Target: endoribonuclease YbeY, from Pseudomonadota.

Target sequence: MNLSVHVDCNNQEAPKPEAFESWVATALSGDHARWRPTEIAEVSIQVVDSEEMTRFNHQYRGKESDTNVLSFPVDADLQKQTGLLGDLIICSDVVQREAQQQSKTPEHHWAHMTIHGTLHLLGYDHIADEDAELMEAIEVARLAQLSIPNPYNQTENLTQ

Starting binder sequence: QEVDAEAFLFILKNFDFDDPEEIEIALKFLTLMILKYKEQGDNEMYREYFEWYREFARAKFKNR

A model of the two together, with the target as the first chain:
Amino acid sequence: MNLSVHVDCNNQEAPKPEAFESWVATALSGDHARWRPTEIAEVSIQVVDSEEMTRFNHQYRGKESDTNVLSFPVDADLQKQTGLLGDLIICSDVVQREAQQQSKTPEHHWAHMTIHGTLHLLGYDHIADEDAELMEAIEVARLAQLSIPNPYNQTENLTQ
Amino acid sequence: QEVDAEAFLFILKNFDFDDPEEIEIALKFLTLMILKYKEQGDNEMYREYFEWYREFARAKFKNR
């Protein structure tokens, strides 16, 4: 698969673009319950701080707080014709804080948030219990490919 | 080609980012333009229309 991951980030402590590319590729790999790209794909990732994320979360969700990741999928038909999946906004401050709170390395939590966001771009959600169980099972399987422990065996802190 | 771009930009400037129906109309037009310029191999216009698509797709999420 020809994968392009565009990363807009001014934070030297955030993962390198190559790490995001590996995590997106992993998220897209393997068995899926929904359509996924097999030939070409593109994802855009914007890394922001808490102040910027608070503004985005207010603008797009009407909330007064930051959050870990916002996902903005391209429509499914256009995804299939172009490989343009959509974009993610990920908050570095929230990722760092949650990693500490959950006793995870920052790199493991970055990988989880990136995989989680990418699955949202493919149309997975966790509104109904069945959908949440399916999405979490895929996340666990993809994280296992990266030798990252199951995040759901400890305190969960995913919000979207 | 240049006329198409100007006509579409005019339409976009008059769309209400808070109106779900106008957002859906804009996304349909943007889809057609993205596919048109992909077929023509015009990467510059393809990318320009995708940037507009991204803005309306984000606005769609707000009205969810």

All structures and binding outcomes here are computed predictions, not measurements.

## Round 1: positions 31, 46, 55 and 59

What is the effect of changing the binder's threonine 31 to isoleucine, tyrosine 46 to histidine, glutamate 55 to leucine and alanine 59 to valine?

Result: Predicted binding is greatly impaired, so the starting design remains the template, the best design so far. The binder shifts. On its second helix, Ile31 reaches target Thr82 and Leu84, but Ile34 and Leu35 lose target Leu78. On its third, His46 trades packing against target Leu84 for a hydrogen bond to Glu42, while Leu55 and Val59 find no steady partner. The lost nonpolar packing may outweigh the gains.

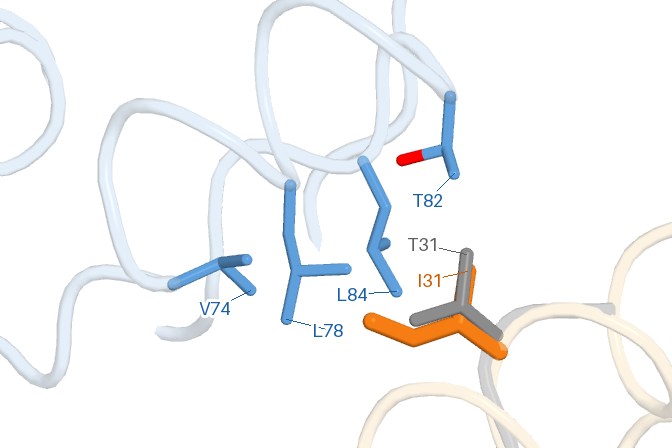
Threonine 31 to isoleucine near target Leu78, Thr82 and Leu84, with the old binder overlaid on the new pose (old side chain gray, new orange, target residues blue). In every panel, a dashed line is a polar contact in that particular model; a bond that most other predictions lack is treated as absent in the text.

## Round 2: positions 53 and 61

Would you expect tyrosine 53 to methionine and phenylalanine 61 to tyrosine to loosen the binder's hold?

Result: Yes, the predicted hold is far looser, and the template stays. Binder Tyr53, in the third helix, lies against target Val74 and Leu78 and hydrogen-bonds to the backbone of Asp75. Flexible Met53 keeps none of this, and nearby packing also goes. Binder Tyr61 gains contact with target Phe72 and Pro73, including a backbone hydrogen bond, apparently too little to compensate.

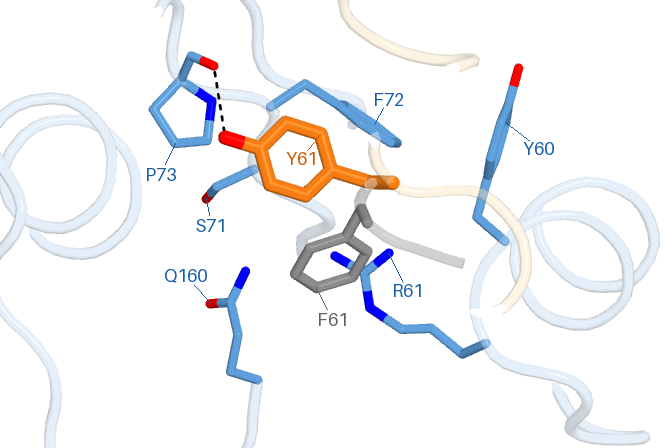
Phenylalanine 61 to tyrosine, with target Tyr60, Arg61, Phe72 and Pro73.

## Round 3: positions 38 and 53

Do lysine 38 to glutamate and tyrosine 53 to phenylalanine improve or worsen binding?

Result: They worsen it greatly in the prediction and are discarded. The variant cannot be placed reliably, so its contacts are unknown. Glutamate reverses the charge where the binder's second helix meets target Thr82, and phenylalanine lacks the hydroxyl needed to bond with target Asp75. Either could be responsible.

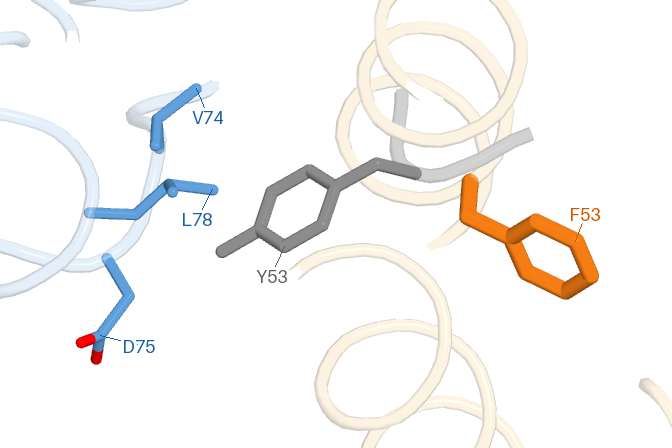
Tyrosine 53 to phenylalanine, overlaid on the earlier pose beside target Val74, Asp75 and Leu78.

## Round 4: positions 58, 59, 61 and 62

How do arginine 58 to lysine, alanine 59 to leucine, phenylalanine 61 to tyrosine and lysine 62 to arginine affect recognition of the target?

Result: Predicted recognition improves, and all four enter the template. Near the end of the binder's third helix, Lys58 preserves the salt bridge to target Asp87 and the packing against Tyr60 and Phe72, though not Ile89. Binder Leu59 rests against target Tyr60, which alanine only grazes, and Arg62, in the following loop, hydrogen-bonds to the backbone of target Gln59. Binder Tyr61 contributes little contact, and Arg54 loses its hydrogen bond to target Ser44. Fuller coverage of target Gln59 and Tyr60 may explain the gain, but no substitution is isolated.

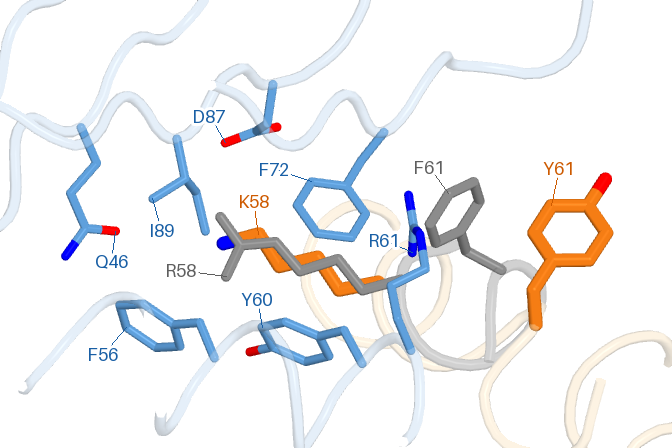
Arginine 58 to lysine and phenylalanine 61 to tyrosine, with target Tyr60, Arg61, Phe72 and Asp87.

## Round 5: positions 53 and 59

Do tyrosine 53 to isoleucine and leucine 59 to lysine make this a weaker binder?

Result: Yes, it is predicted to be much weaker, and the template stands. Binder Ile53 still meets target Val74 and Leu78 but cannot hydrogen-bond to Asp75, while binder Lys59 loses target Tyr60. Binder Ile34, Lys38 and Phe50 also shed contacts, suggesting that nonpolar bulk alone cannot replace the tyrosine.

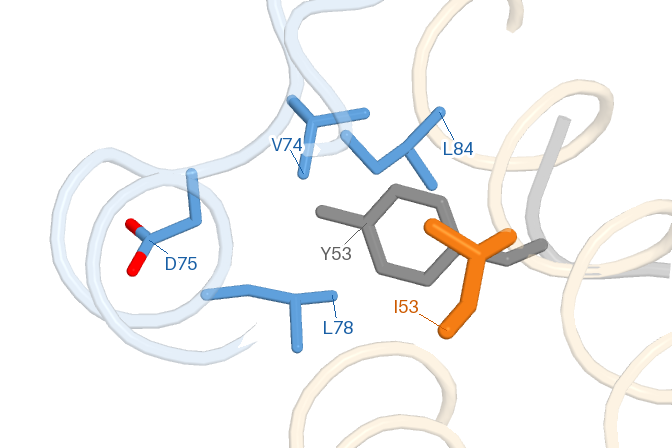
Tyrosine 53 to isoleucine, with target Val74, Asp75 and Leu78.

## Round 6: positions 50, 54, 57 and 58

How would you characterise the outcome of phenylalanine 50 to glutamate, arginine 54 to lysine, alanine 57 to glutamine and lysine 58 to isoleucine?

Result: Modelled binding is severely impaired, and none is kept. No dependable pose emerges, so explanations are tentative. Binder Glu50 puts a charge where a ring covers nonpolar target Val74 and Leu84. Binder Arg54 and Lys58 both pair with target Asp87; lysine shortens the first and isoleucine removes the second's charge. Binder Gln57 adds bulk near target Phe72.

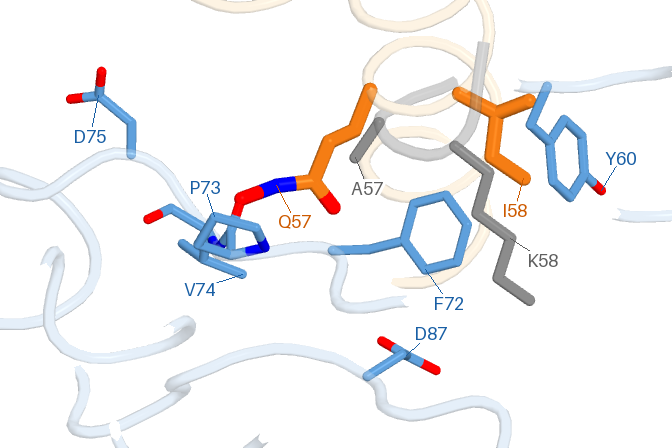
Lysine 58 to isoleucine and alanine 57 to glutamine, with target Tyr60, Phe72 and Asp87.

## Round 7: positions 31, 46, 50 and 61

Would threonine 31 to tyrosine, tyrosine 46 to phenylalanine, phenylalanine 50 to isoleucine and tyrosine 61 to methionine loosen the hold?

Result: Yes, the computed hold loosens sharply, so the template is unchanged. Binder Tyr31 adds a hydrogen bond to target Gln81, and Met61 reaches target Arg61 and Phe72. However, binder Phe46 moves from target Leu84 to Thr82, the smaller Ile50 loses target Val74, and Leu59 leaves target Tyr60. The new contacts seem poor replacements for that hydrophobic packing.

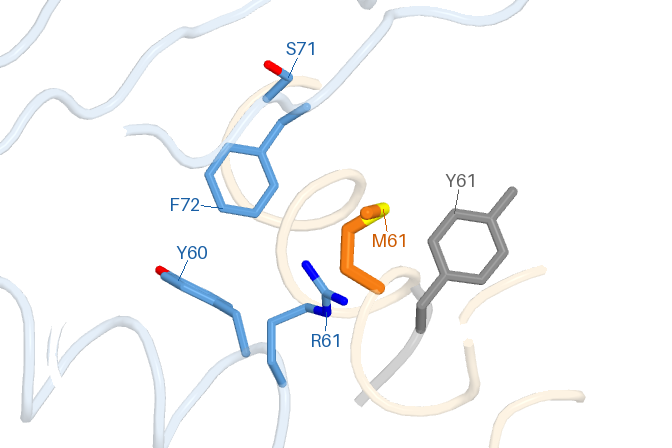
Tyrosine 61 to methionine, with target Tyr60, Arg61 and Phe72.

## Round 8: positions 50 and 53

Can you tell whether phenylalanine 50 to isoleucine and tyrosine 53 to phenylalanine improve or worsen binding?

Result: They worsen predicted binding considerably and are dropped. Binder Ile50 again holds target Leu84 without reaching Val74. Binder Phe53 keeps target Val74 and Leu78 but loses the hydrogen bond to Asp75. Reach at 50, the hydroxyl at 53, or both probably matter.

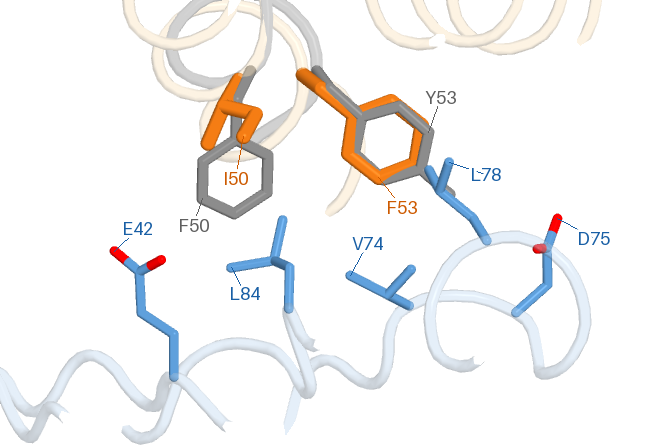
Tyrosine 53 to phenylalanine and phenylalanine 50 to isoleucine, with target Val74, Asp75, Leu78 and Leu84.

## Round 9: positions 53 and 62

What do tyrosine 53 to leucine and arginine 62 to glutamine do to recognition?

Result: Predicted recognition suffers, and the template is retained. The binder adopts a different pose, with Leu53 merely brushing target Val74 and Leu84. Binder Gln62 loses arginine's hydrogen bond to target Gln59. Losing these polar attachments may be what lets the binder move.

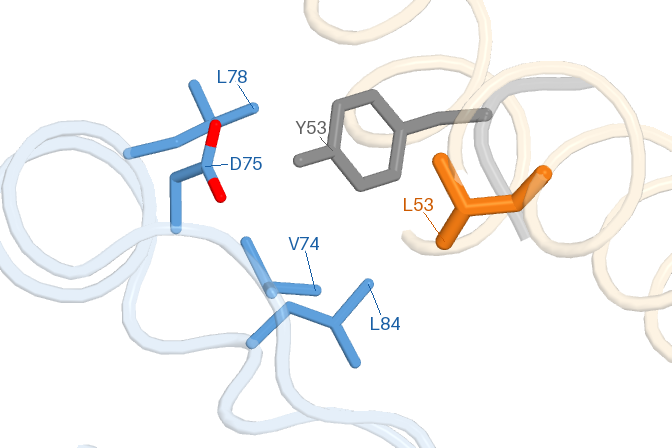
Tyrosine 53 to leucine, with target Val74, Asp75, Leu78 and Leu84.

## Round 10: positions 50 and 54

Do phenylalanine 50 to leucine and arginine 54 to isoleucine weaken the binder?

Result: Yes, greatly, according to the prediction, and neither is adopted. The placement is too uncertain to read contacts from. Binder Leu50 offers less surface to target Val74 and Leu84 than a ring does, and uncharged Ile54 cannot form the salt bridge to target Asp87.

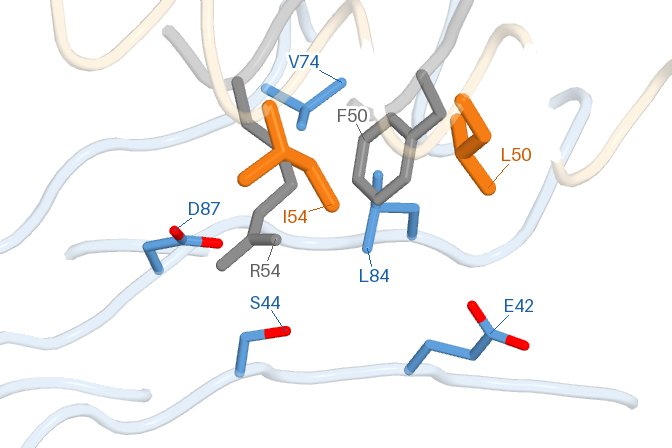
Phenylalanine 50 to leucine and arginine 54 to isoleucine, with target Val74, Leu84 and Asp87.

## Round 11: positions 38 and 50

How does binding respond to lysine 38 to asparagine and phenylalanine 50 to methionine?

Result: Predicted binding is heavily impaired, leaving the template in place. The shorter binder Asn38 gives up target Thr82 and only skims Gln81. Binder Met50 keeps target Leu84 but exchanges Val74 for Thr82, and Thr31 loses target Leu78. As with isoleucine, a nonaromatic side chain at 50 seems unable to span target Val74 and Leu84.

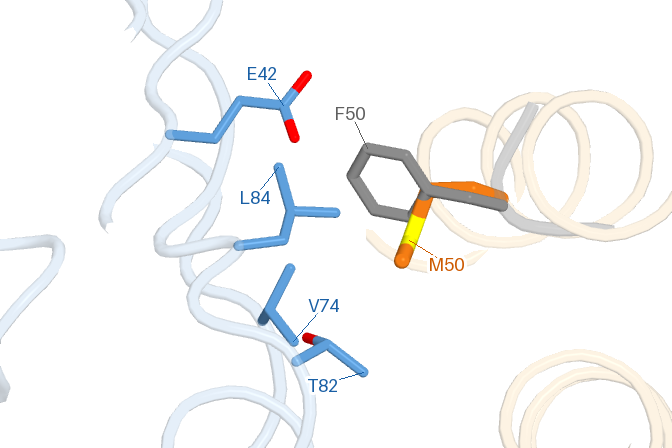
Phenylalanine 50 to methionine, with target Val74, Thr82 and Leu84.

## Round 12: positions 34 and 62

Should isoleucine 34 to phenylalanine and arginine 62 to glutamine loosen the binder's grip?

Result: Yes, the modelled grip is far looser, and both are set aside. Binder Phe34 keeps target Leu78 and adds Leu84, yet binder Leu35, Lys38 and Phe50 lose target Gln81, Thr82 and Val74, respectively. The larger ring may wedge its neighbours away. Binder Gln62 also forfeits the hydrogen bond to target Gln59.

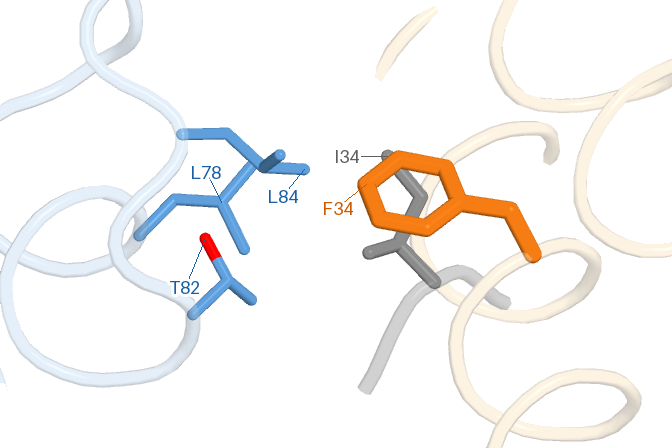
Isoleucine 34 to phenylalanine, with target Leu78, Thr82 and Leu84.

## Round 13: positions 46 and 47

Is binding better or worse with tyrosine 46 to threonine and arginine 47 to phenylalanine?

Result: It is predicted to be far worse, so the template stays. Early in the binder's third helix, Tyr46 covers target Leu84 and Arg47 forms a salt bridge with target Glu42. Neither replacement makes steady contact, presumably because threonine is too short and phenylalanine has no charge to offer.

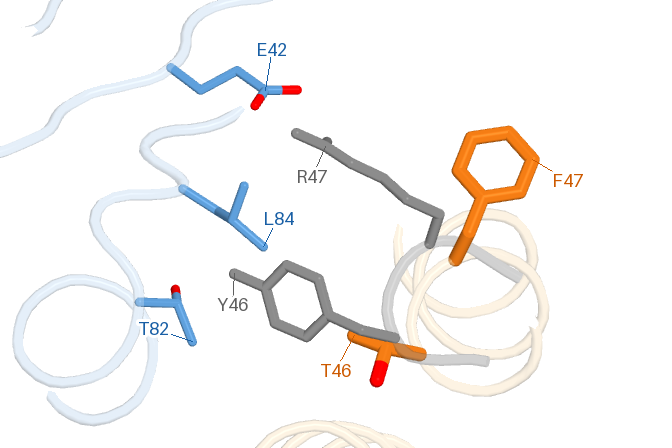
Arginine 47 to phenylalanine and tyrosine 46 to threonine, with target Glu42, Thr82 and Leu84.

## Round 14: positions 31 and 50

Could you explain how threonine 31 to glutamine and phenylalanine 50 to tyrosine affect recognition?

Result: Predicted recognition improves, and both join the template. Binder Gln31 meets target Leu78 as threonine does, and Tyr50 keeps an aromatic ring across target Val74 and Leu84. Both can hydrogen-bond, but no new bond appears. The contacts do not explain the gain or show which substitution supplies it.

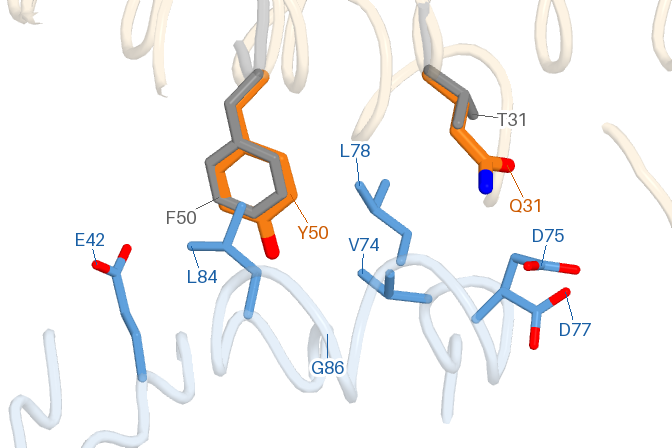
Phenylalanine 50 to tyrosine and threonine 31 to glutamine, with target Val74, Asp75, Leu78 and Leu84.

## Round 15: positions 35 and 38

Do leucine 35 to isoleucine and lysine 38 to phenylalanine give a weaker binder?

Result: Yes, it is expected to be weaker, and neither carries forward. Binder Ile35 keeps target Leu78 and Gln81, and Phe38 keeps target Thr82. Elsewhere, binder Gln31 gains a hydrogen bond to target Asp75 while Tyr46 loses target Leu84, possibly an unfavorable trade.

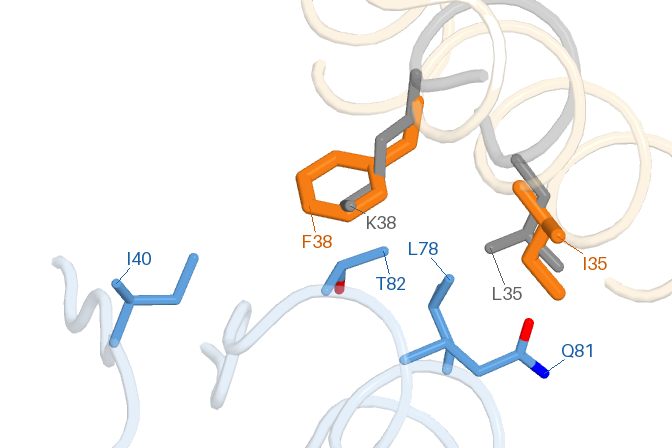
Leucine 35 to isoleucine and lysine 38 to phenylalanine, with target Leu78, Gln81 and Thr82.

## Round 16: positions 38, 47, 54 and 59

What outcome follows from lysine 38 to arginine, arginine 47 to glutamine, arginine 54 to leucine and leucine 59 to asparagine?

Result: Computed binding is greatly impaired, and the template holds. Binder Arg38 adds a hydrogen bond to the backbone of target Thr82, and Asn59 stays against target Tyr60. But binder Gln47 hardly reaches target Glu42, and Leu54 lies against target Gly86 and Asp87 with no charge to pair. The lost salt bridges are the likeliest cause.

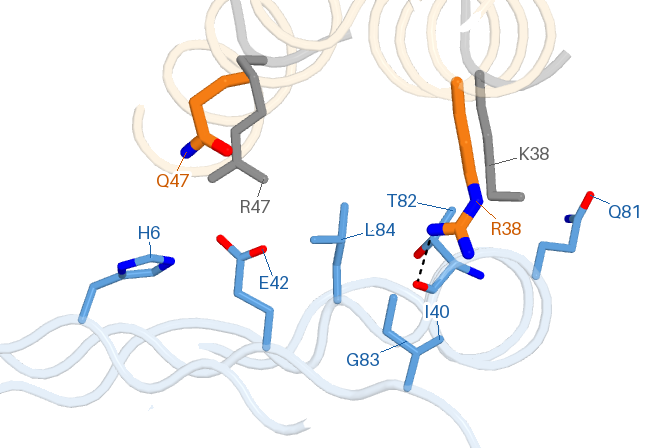
Lysine 38 to arginine and arginine 47 to glutamine, with target Glu42, Gln81 and Thr82.

## Round 17: positions 53 and 57

Would you expect tyrosine 53 to proline and alanine 57 to leucine to loosen the hold?

Result: Yes, the predicted hold is much looser, and both are discarded. The variant has no trustworthy pose. Proline removes the ring and hydroxyl that engage target Val74, Asp75 and Leu78, and may distort the binder's helix. Binder Leu57 could also crowd the region near target Phe72.

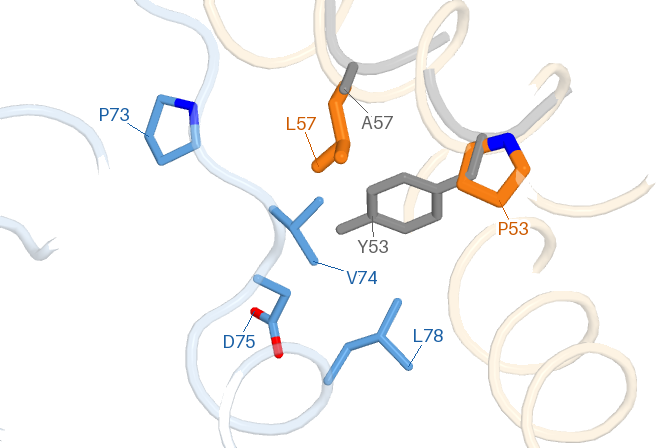
Tyrosine 53 to proline and alanine 57 to leucine, with target Pro73, Val74, Asp75 and Leu78.

## Round 18: positions 54 and 55

Do arginine 54 to phenylalanine and glutamate 55 to aspartate help or hinder binding?

Result: They hinder predicted binding severely, so the template remains. Again the binder's placement is uncertain. Binder Glu55 only grazes target Tyr60, and aspartate keeps its charge, so suspicion falls mainly on Phe54, which cannot form the salt bridge to target Asp87.

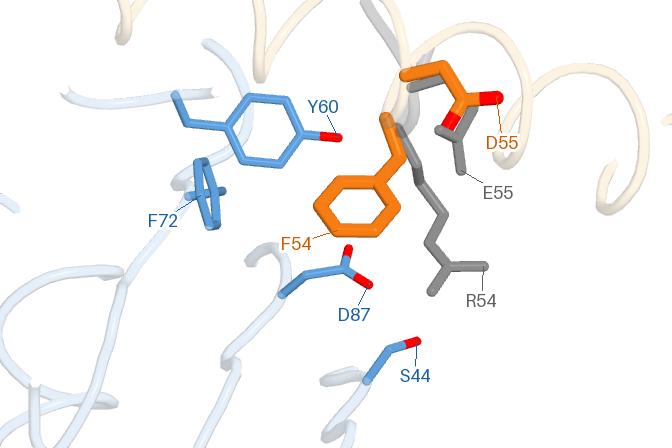
Arginine 54 to phenylalanine and glutamate 55 to aspartate, with target Ser44, Tyr60, Phe72 and Asp87.

## Round 19: positions 38 and 62

How well is the target recognised after lysine 38 to phenylalanine and arginine 62 to leucine?

Result: Predicted recognition suffers, and neither is kept. Binder Phe38 adds target Ile40 to its contact with Thr82, and Leu62 adds target Phe56 to Gln59. However, binder Tyr46 loses target Leu84 and Leu59 loses target Tyr60. Binder Gln31 bonds to target Asp75, repeating the trade seen in round 15 and hinting that the ring at 38 unsettles nearby packing.

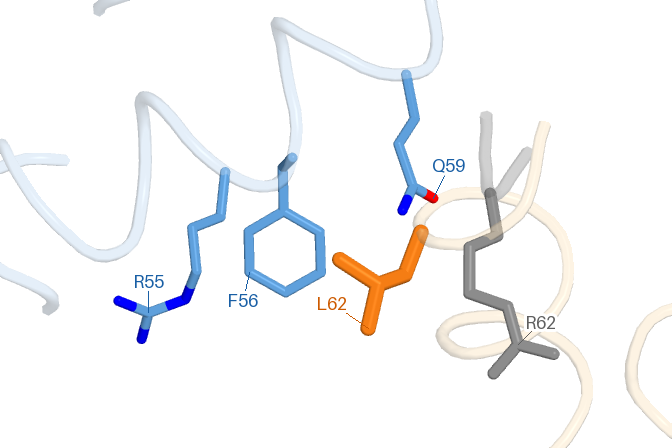
Arginine 62 to leucine near target Arg55, Phe56 and Gln59, with the old binder overlaid on the new pose.

## The best design and what the target wants

The best design comes from round 14, includes the substitutions of round 4, and is predicted to bind far better than the start.

Final sequence: QEVDAEAFLFILKNFDFDDPEEIEIALKFLQLMILKYKEQGDNEMYREYYEWYREFAKLKYRNR

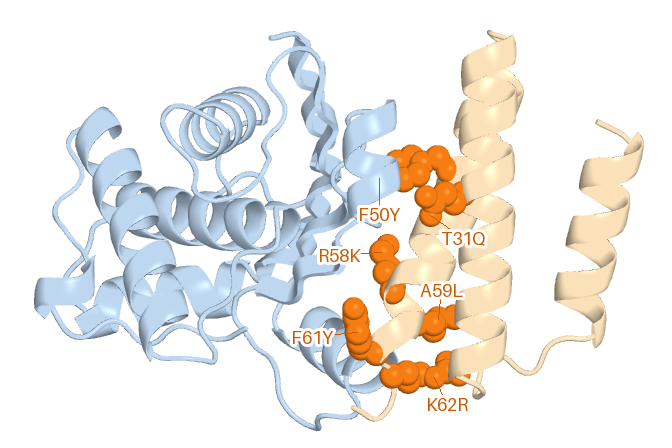
The final complex, with the target pale blue, the binder pale orange and side chains that differ from the start as orange spheres.

Because substitutions always come in groups, the preferences at individual positions are inferences. The predictions favor aromatic cover for the target's nonpolar Val74, Leu78 and Leu84: binder Tyr46, tyrosine or phenylalanine at 50, and especially Tyr53, which also bonds to the backbone of target Asp75. Binder Gln31, Ile34, Leu35 and Lys38 complete the packing along target Leu78, Gln81 and Thr82.

They also favor positive charges opposite the target's acids, with binder Arg47 facing Glu42 and binder Arg54 and Lys58 facing Asp87. Farther along, binder Leu59 suits target Tyr60, and Arg62 reaches target Gln59.

The predictions argue against replacing binder Tyr53, removing the ring at 46 or 50, neutralising 47 or 54, and putting bulky rings at 34 or 38. Extra contacts tend not to pay when they displace existing packing.